# Variants of a nanobody against 5-carboxymethyl-2-hydroxymuconate isomerase

The starting design was a 117-residue nanobody that sat with all three CDRs and part of its framework against helices and loops of its target, 5-carboxymethyl-2-hydroxymuconate isomerase from Alphaproteobacteria. All structures and outcomes described here were computed, and none was measured in an experiment.

Target sequence: MPQADLYVTADQNIPGAEMLAAIEDVIAGFDSGAGACKGRLHVIEVYHHSHVLLRLSMLPKDYRDGDYAKELGKRLAEAIRPCGVSPCAMGVNITFDLVNYTSTPL

Starting nanobody: QWQLVESGGGLVQAGGSLRLSCTASGFTFSNYNFGWYRQTAGNEREWVAFIFKDGLALYADSVKGRFTISRDNAKNTVYLQMNSLKPEDTAVYYCAASEPNSDKDSWGQGTPVTVSS

In silico complex, binder last:
């Protein structure tokens, strides 16, 4: 159950729900074992430099190593393009730390 | 339901080669990623190689340059070509598939490989 947090500075115009769906599609298309990603958009009102950051938390698995993260990160960075105002930095940070995650349907 | 069957294991001299096969049934093969793992007596299973549904392959450092994972979607089969074999490669080799929407894997029964010096 990957968790995606997409942070965008307020000077960027990104279609939130459409972009989150695109992120999910990249993850599912890359790794069928990832399961349904839950994404959310954070509009950042206070910043010094225009930027977009995707933080992705995933369950650790043996094959989810540095090479895995590099390739998935490249595909995600390609899917999040283009940004609005230029120049704009784009970052993808993938961690395999979702080991103590509890999910309960409401 | 889901069944993975490994084959192609055996006894081989150091420096030799073997090709392992893993045939899958009971699910849509082309939608899944597959891995090879190995286990020696008294140790945890060790990841060896992984192949994504689009054909991208990842390898453990201990086998890079010697082993090649591949897939044939028409035959529902994953292969592990093992070259330049070492005695340290002696293990039971397992095929696994990552189940969708789960952290669970489906496993085969294993195929033993012995590399003699």
């Amino acid at each position: 159950m990957p968790q995606a947090d997409l942070y965008v500075t307020a000077d960027q115009n990104i279609p939130g729900a459409e972009m989150l769906a695109a992120i999910e599609d990249v993850i599912a298309g890359f790794d069928s074992g990832a399961g349904a990603c839950k994404g959310r958009l954070h509009v950042i009102e206070v910043y010094h430099h225009s930027h977009v950051l995707l933080r992705l938390s995933m369950l650790p698995k043996d094959y989810r190593d540095g090479d895995y993260a590099k390739e998935l990160g490249k595909r995600l960075a390609e899917a999040i393009r283009p940004c609005g105002v230029s120049p704009c930095a784009m970052g993808v940070n993938i961690t395999f730390d979702l080991v103590n995650y509890t999910s309960t349907p409401l | 339901q889901w069944q993975l069957v490994e084959s192609g294991g055996g006894l081989v001299q150091a420096g030799g080669s073997l090709r392992l096969s893993c045939t899958a049934s009971g699910f849509t093969f082309s939608n899944y990623n597959f891995g090879w793992y190995r286990q020696t007596a008294g140790n945890e299973r060790e990841w060896v190689a992984f192949i994504f549904k689009d054909g991208l392959a990842l390898y453990a450092d201990s086998v890079k340059g010697r082993f090649t994972i591949s897939r044939d979607n028409a035959k529902n089969t994953v292969y592990l070509q093992m070259n330049s074999l070492k005695p340290e490669d002696t293990a039971v080799y397992y095929c696994a598939a990552s189940e969708p929407n789960s952290d669970k894997d489906s496993w085969g029964q294993g195929t033993p490989v012995t590399v003699s010096s």

Numbering runs sequentially along each chain, not by an antibody scheme. In the binder's CDR2, Phe50, Phe52, Leu56 and Leu58 covered an aromatic patch formed by target Phe30, Tyr63 and Tyr68. Nearby, binder Asp54 and Lys64 made salt bridges with target Arg75 and Asp67, respectively. CDR1 reached target Asp31, while CDR3 rested against target Gly35 and Leu59. Each design was compared with the best one so far, called the parent.

1. N33T, in CDR1, was predicted to be advantageous. Asparagine had made a hydrogen bond to target Asp31. Threonine leaned against that residue and formed hydrogen bonds with both the side chain and backbone of target Ser32. Its short, hydroxyl-bearing side chain probably suited a close approach to this polar loop. The design became the parent.

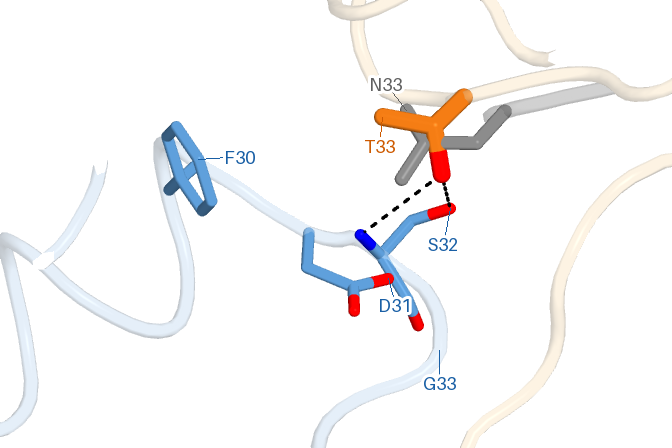
N33T beside target Asp31 and Ser32, with the old side chain gray, the new one orange and target residues blue. Here and below, any dashes link polar atoms that lie close in one sampled model; only those that persist from model to model count as bonds in the text.

2. K53I, in CDR2, was predicted to strengthen binding. Lysine had touched target Gly29 and hydrogen-bonded to the backbone of Ala28, whereas isoleucine lay along the whole stretch from Gly29 to Ser32. Binder Phe52 also gained contact with target Asp31 and Tyr63. Broad packing seemed worth more than one bond from a flexible lysine, and Ile53 was kept.

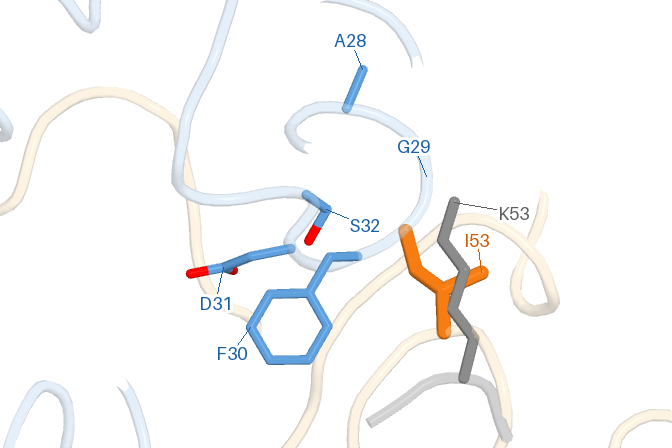
K53I alongside target residues Ala28 to Ser32.

3. F50I+I53H+L56H was far inferior by the score. Binder Ile50 still met target Tyr63, and His56 still met target Phe30 and Glu71. His53 hydrogen-bonded to the backbone of target Gly29 but gave up the packing from Phe30 to Ser32. Reduced nonpolar coverage was a plausible cause, although the three substitutions could not be judged separately.

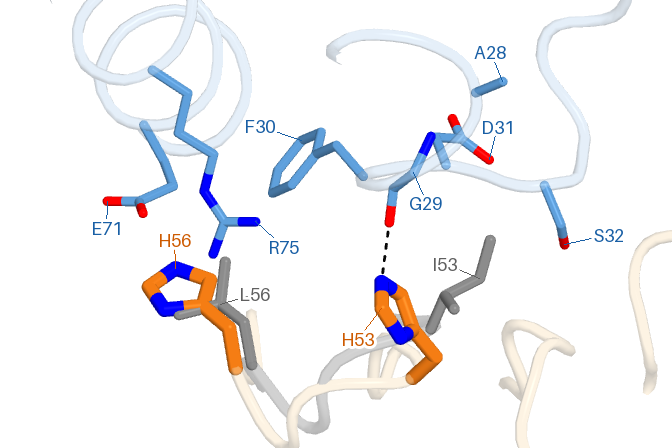
I53H+L56H with target Gly29, Phe30, Glu71 and their neighbors.

4. D54E was predicted to be severely damaging. The salt bridge to target Arg75 survived, but binder Thr33 lost its bond to the backbone of target Ser32, and Phe52 lost contact with target Asp31. Making room for one more methylene may have displaced the binder, so the same charge was not enough.

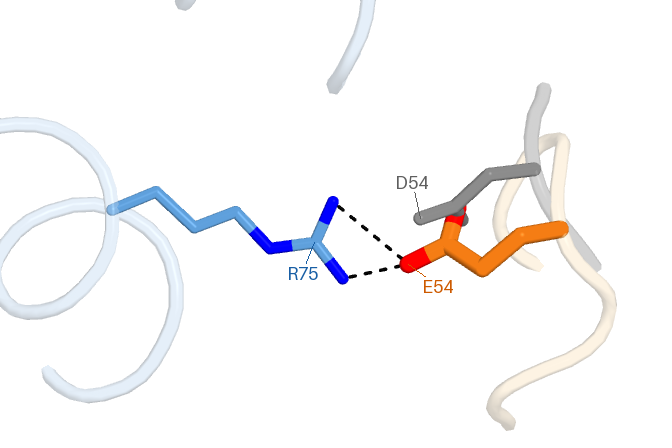
D54E opposite target Arg75.

5. F52E was predicted to weaken binding greatly. Phenylalanine had nestled among target Phe30, Asp31, Tyr63 and Tyr68; with glutamate, the nanobody could not be placed reliably. An acid was presumably costly to bury among aromatic rings and beside another acid.

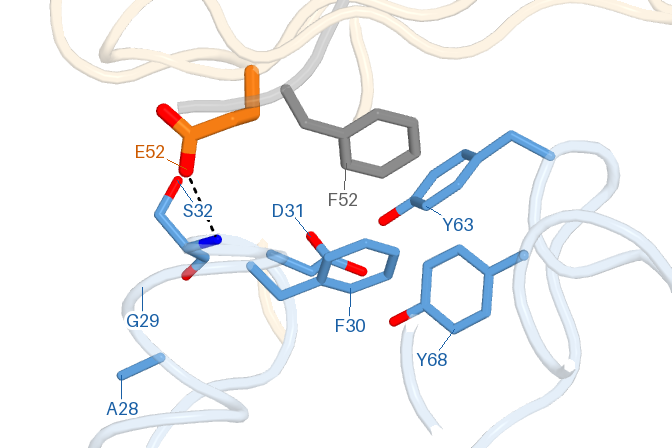
F52E among target Phe30, Asp31, Tyr63 and Tyr68.

6. S98V, in CDR3, gave a design far inferior to the parent by the score. Serine had linked two target loops, bonding to Ser32 through its backbone and to Lys61 and Tyr63 through its side chain. No dependable bound arrangement emerged with valine, probably because it was bulkier and lacked the hydroxyl.

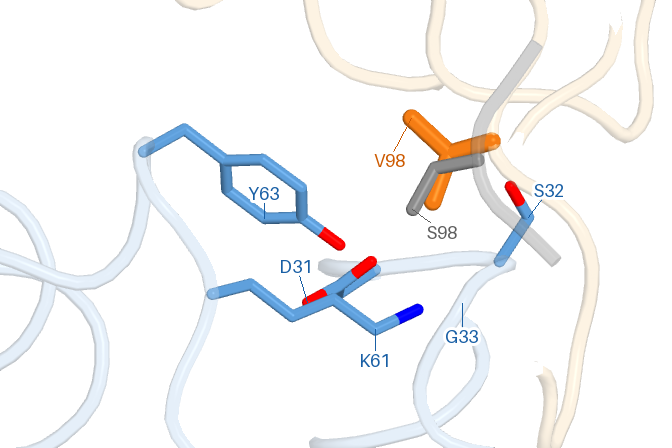
S98V near target Ser32, Lys61 and Tyr63.

7. F52R was predicted to be highly damaging. Of the phenylalanine's partners on the target, arginine kept only Phe30, and it brought its positive charge close to target Arg75. Binder Phe50 picked up contact with target Tyr68, but this apparently could not offset the repulsion and lost aromatic packing.

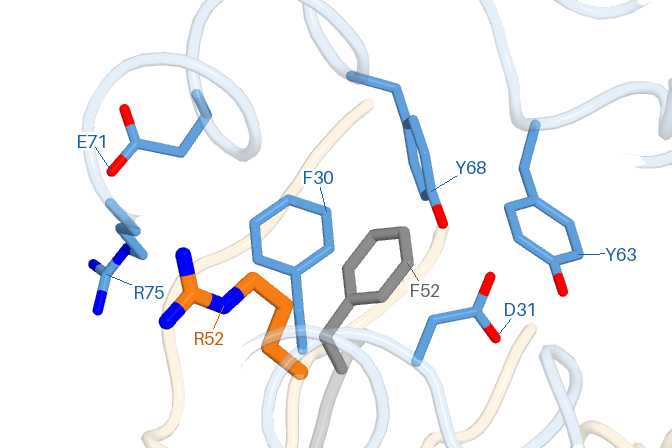
F52R with target Phe30, Tyr63, Tyr68 and Arg75.

8. L56D was predicted to weaken binding. Leucine had rested on target Phe30 and Glu71. Aspartate exchanged those contacts for a salt bridge with target Arg75 while sitting near the negative charge of Glu71. The new ion pair seemed too little to pay for both an acidic neighbor and the missing nonpolar surface.

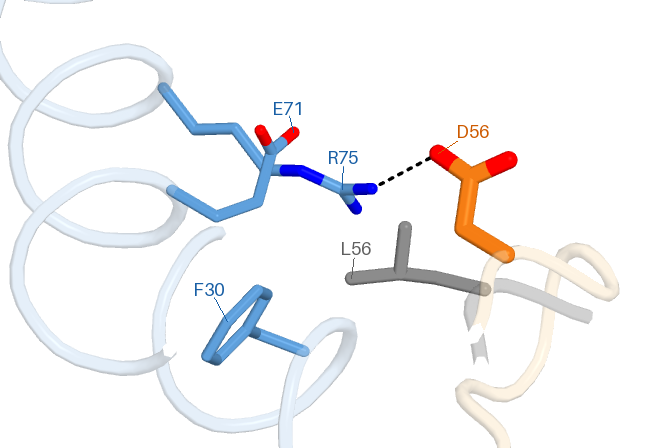
L56D near target Phe30, Glu71 and Arg75.

9. With E99I, in CDR3, the design was inferior by the score. Glutamate's backbone had hydrogen-bonded to target Lys61, which isoleucine only grazed, and binder Thr33 lost bonds to target Asp31 and the Ser32 backbone. A β-branched side chain may have altered the course of CDR3, disturbing even a bond made by the main chain.

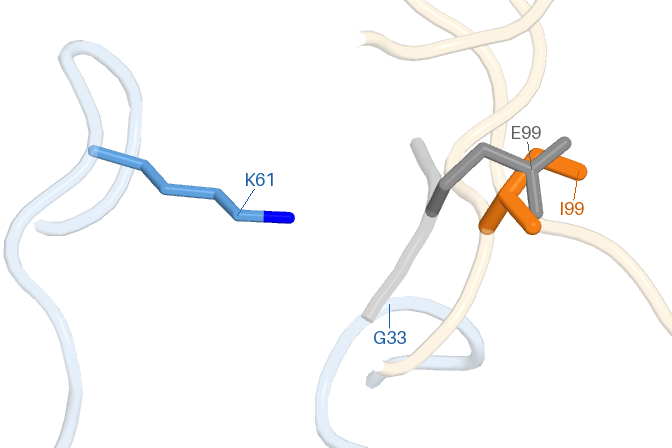
E99I beside target Gly33 and Lys61.

10. T33M was predicted to weaken binding sharply. In the parent, threonine hydrogen-bonded to both target Asp31 and Ser32; methionine merely lay against them. Binder Tyr32 and Ile53 also lost contacts, with target Ser32 and Gly29 respectively. Nonpolar bulk appeared to be a poor replacement for this polar network.

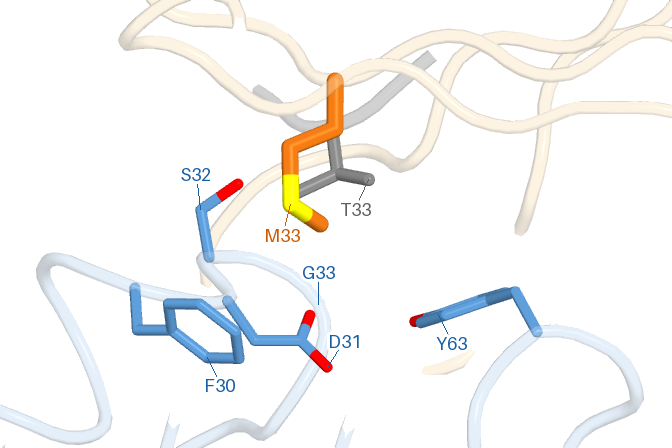
T33M against target Asp31, Ser32 and neighboring residues.

11. T33N, a return to the starting residue, was far inferior by the score. Asparagine kept a bond to target Asp31, and its backbone still reached target Ser32, but threonine's other bonds to that serine disappeared. This suggested that the site called for a precisely placed hydroxyl, beyond polarity alone.

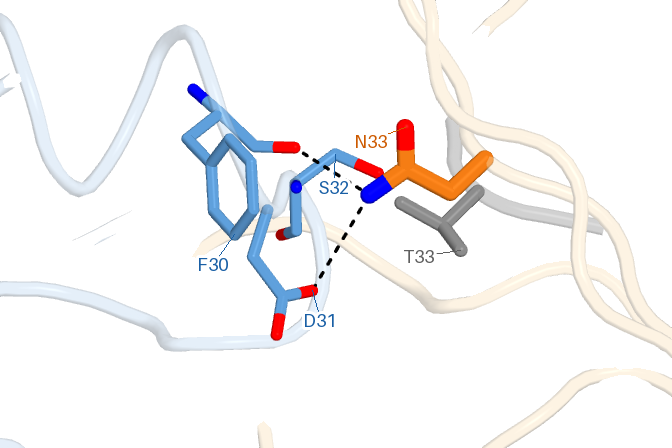
T33N with target Phe30, Asp31 and Ser32.

12. F50W+I53M+P100M was predicted to be very damaging. Trp50 and Met53 retained their predecessors' partners, but Met100 only brushed target Gly35, where proline had packed. Binder Asn31 and Tyr37 gained hydrogen bonds, while Thr33 lost some of its own. Either added bulk in CDR2 or the loss of proline's rigidity in CDR3 could have contributed.

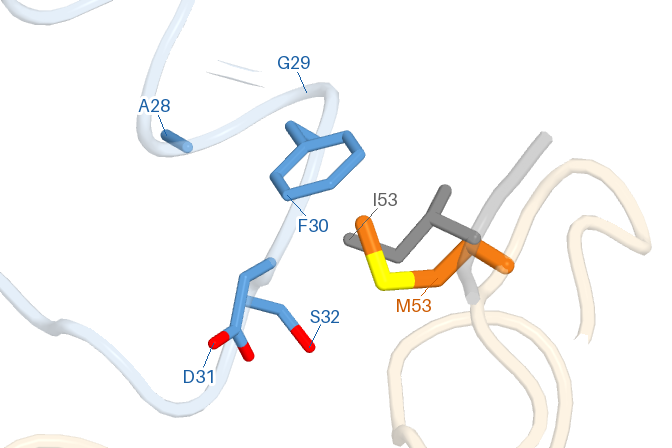
I53M along target residues Ala28 to Ser32.

13. T33M+S98D was predicted to weaken binding drastically. Both hydroxyls that had bonded to the target loops were removed, and the model found no convincing placement for the binder. Since T33M had already fared very poorly alone, the separate effect of Asp98 remained unknown.

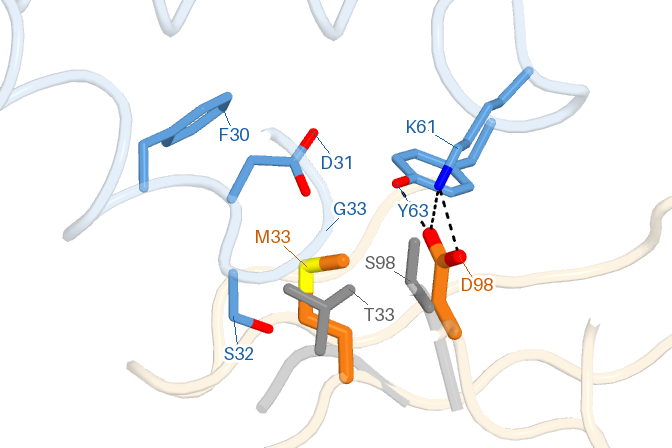
T33M+S98D with target Asp31, Ser32, Lys61 and Tyr63.

14. F52V+L56F+S102R was superior by the score and replaced design 2 as the parent. Val52 touched only target Phe30, but binder Phe50 took up contact with target Asp31 and Tyr68, perhaps compensating for the missing ring. Phe56 offered a larger surface to leucine's partners, target Phe30 and Glu71. Ser102 had scarcely reached the target, and Arg102 made no lasting contact. The contacts did not reveal which substitution helped. Binder Trp47 lost its bond to the backbone of target Asp62, as in many inferior designs, so that bond appeared dispensable.

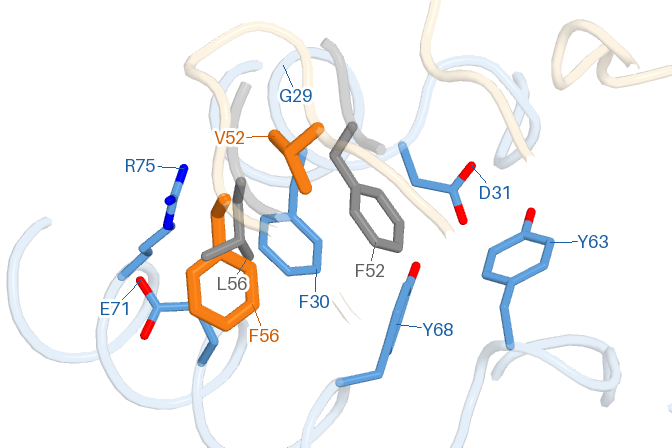
F52V+L56F among target Phe30, Tyr63, Tyr68 and Glu71.

15. F50V+V52F was predicted to be advantageous, and both substitutions were carried forward. The restored Phe52 again spanned target Phe30, Asp31, Tyr63 and Tyr68, while Val50 kept only Tyr63. Binder Thr33 regained its bond to target Asp31, and Ile53 formed a backbone-to-backbone hydrogen bond with target Phe30. The exchange suggested that the ring fitted better at position 52, with the smaller residue beside it.

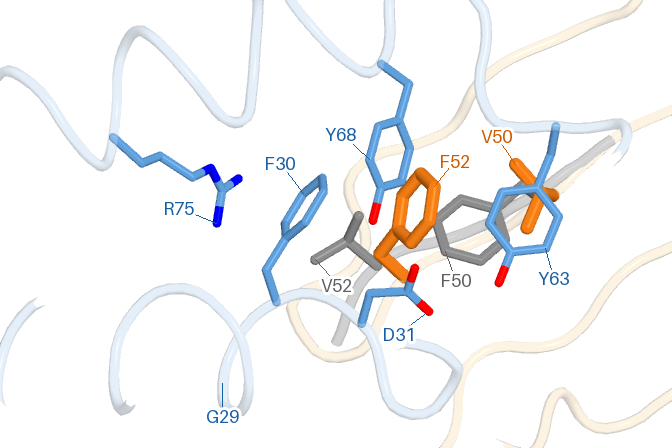
F50V+V52F against target Phe30, Asp31, Tyr63 and Tyr68.

16. Y32S, in CDR1, was predicted to be damaging. The binder's tyrosine had pressed against target Ser32, which the smaller replacement hardly reached. Binder Ser98 also lost its bonds to target Lys61 and Tyr63, so the ring may have helped to position CDR3 as well.

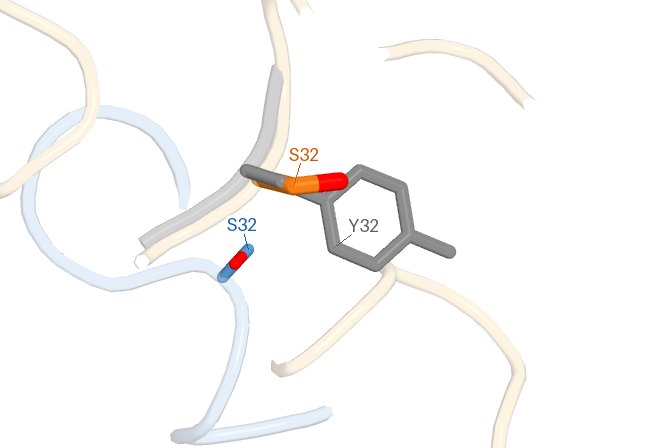
Binder substitution Y32S next to target Ser32.

17. F52W was far inferior by the score. Phenylalanine had fitted among the target's three rings and Asp31, but tryptophan yielded no trustworthy complex. Although aromatic, the indole was probably too large for that space.

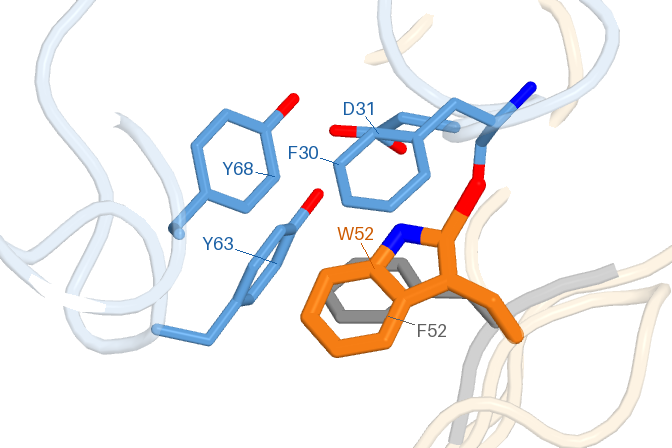
F52W with target Phe30, Asp31, Tyr63 and Tyr68.

The best design overall was design 15, which carried N33T+F50V+K53I+L56F+S102R relative to the start. It was far superior to the starting nanobody by the score, and its interface was predicted with confidence.

Final sequence: QWQLVESGGGLVQAGGSLRLSCTASGFTFSNYTFGWYRQTAGNEREWVAVIFIDGFALYADSVKGRFTISRDNAKNTVYLQMNSLKPEDTAVYYCAASEPNRDKDSWGQGTPVTVSS

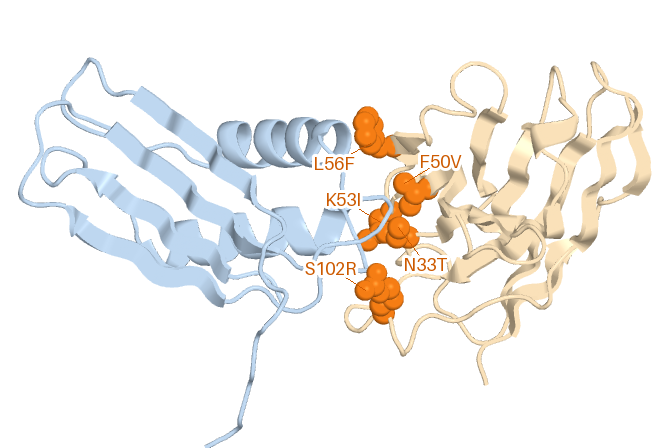
The whole final complex, with the target pale blue, the binder pale orange and side chains that differ from the start as orange spheres.

Against this target, the predictions favored a nonpolar CDR2 face over target Phe30, Tyr63 and Tyr68. Binder Phe52 formed its center, Ile53 followed the adjoining backbone, and Trp47 and Leu58 added cover. Val50 and Phe56 belonged to the best combination, though neither was tested alone. Along the target's polar loops, the predictions favored small hydroxyl side chains at binder positions 33 and 98, supported by Tyr32 and the backbone of Glu99. Opposite target Arg75, they preferred the short acid Asp54.

The predictions disfavored charge or a larger ring at binder position 52, an acid at 56, a longer acid at 54, serine at 32, isoleucine at 99, and removal of the hydroxyl from either Thr33 or Ser98.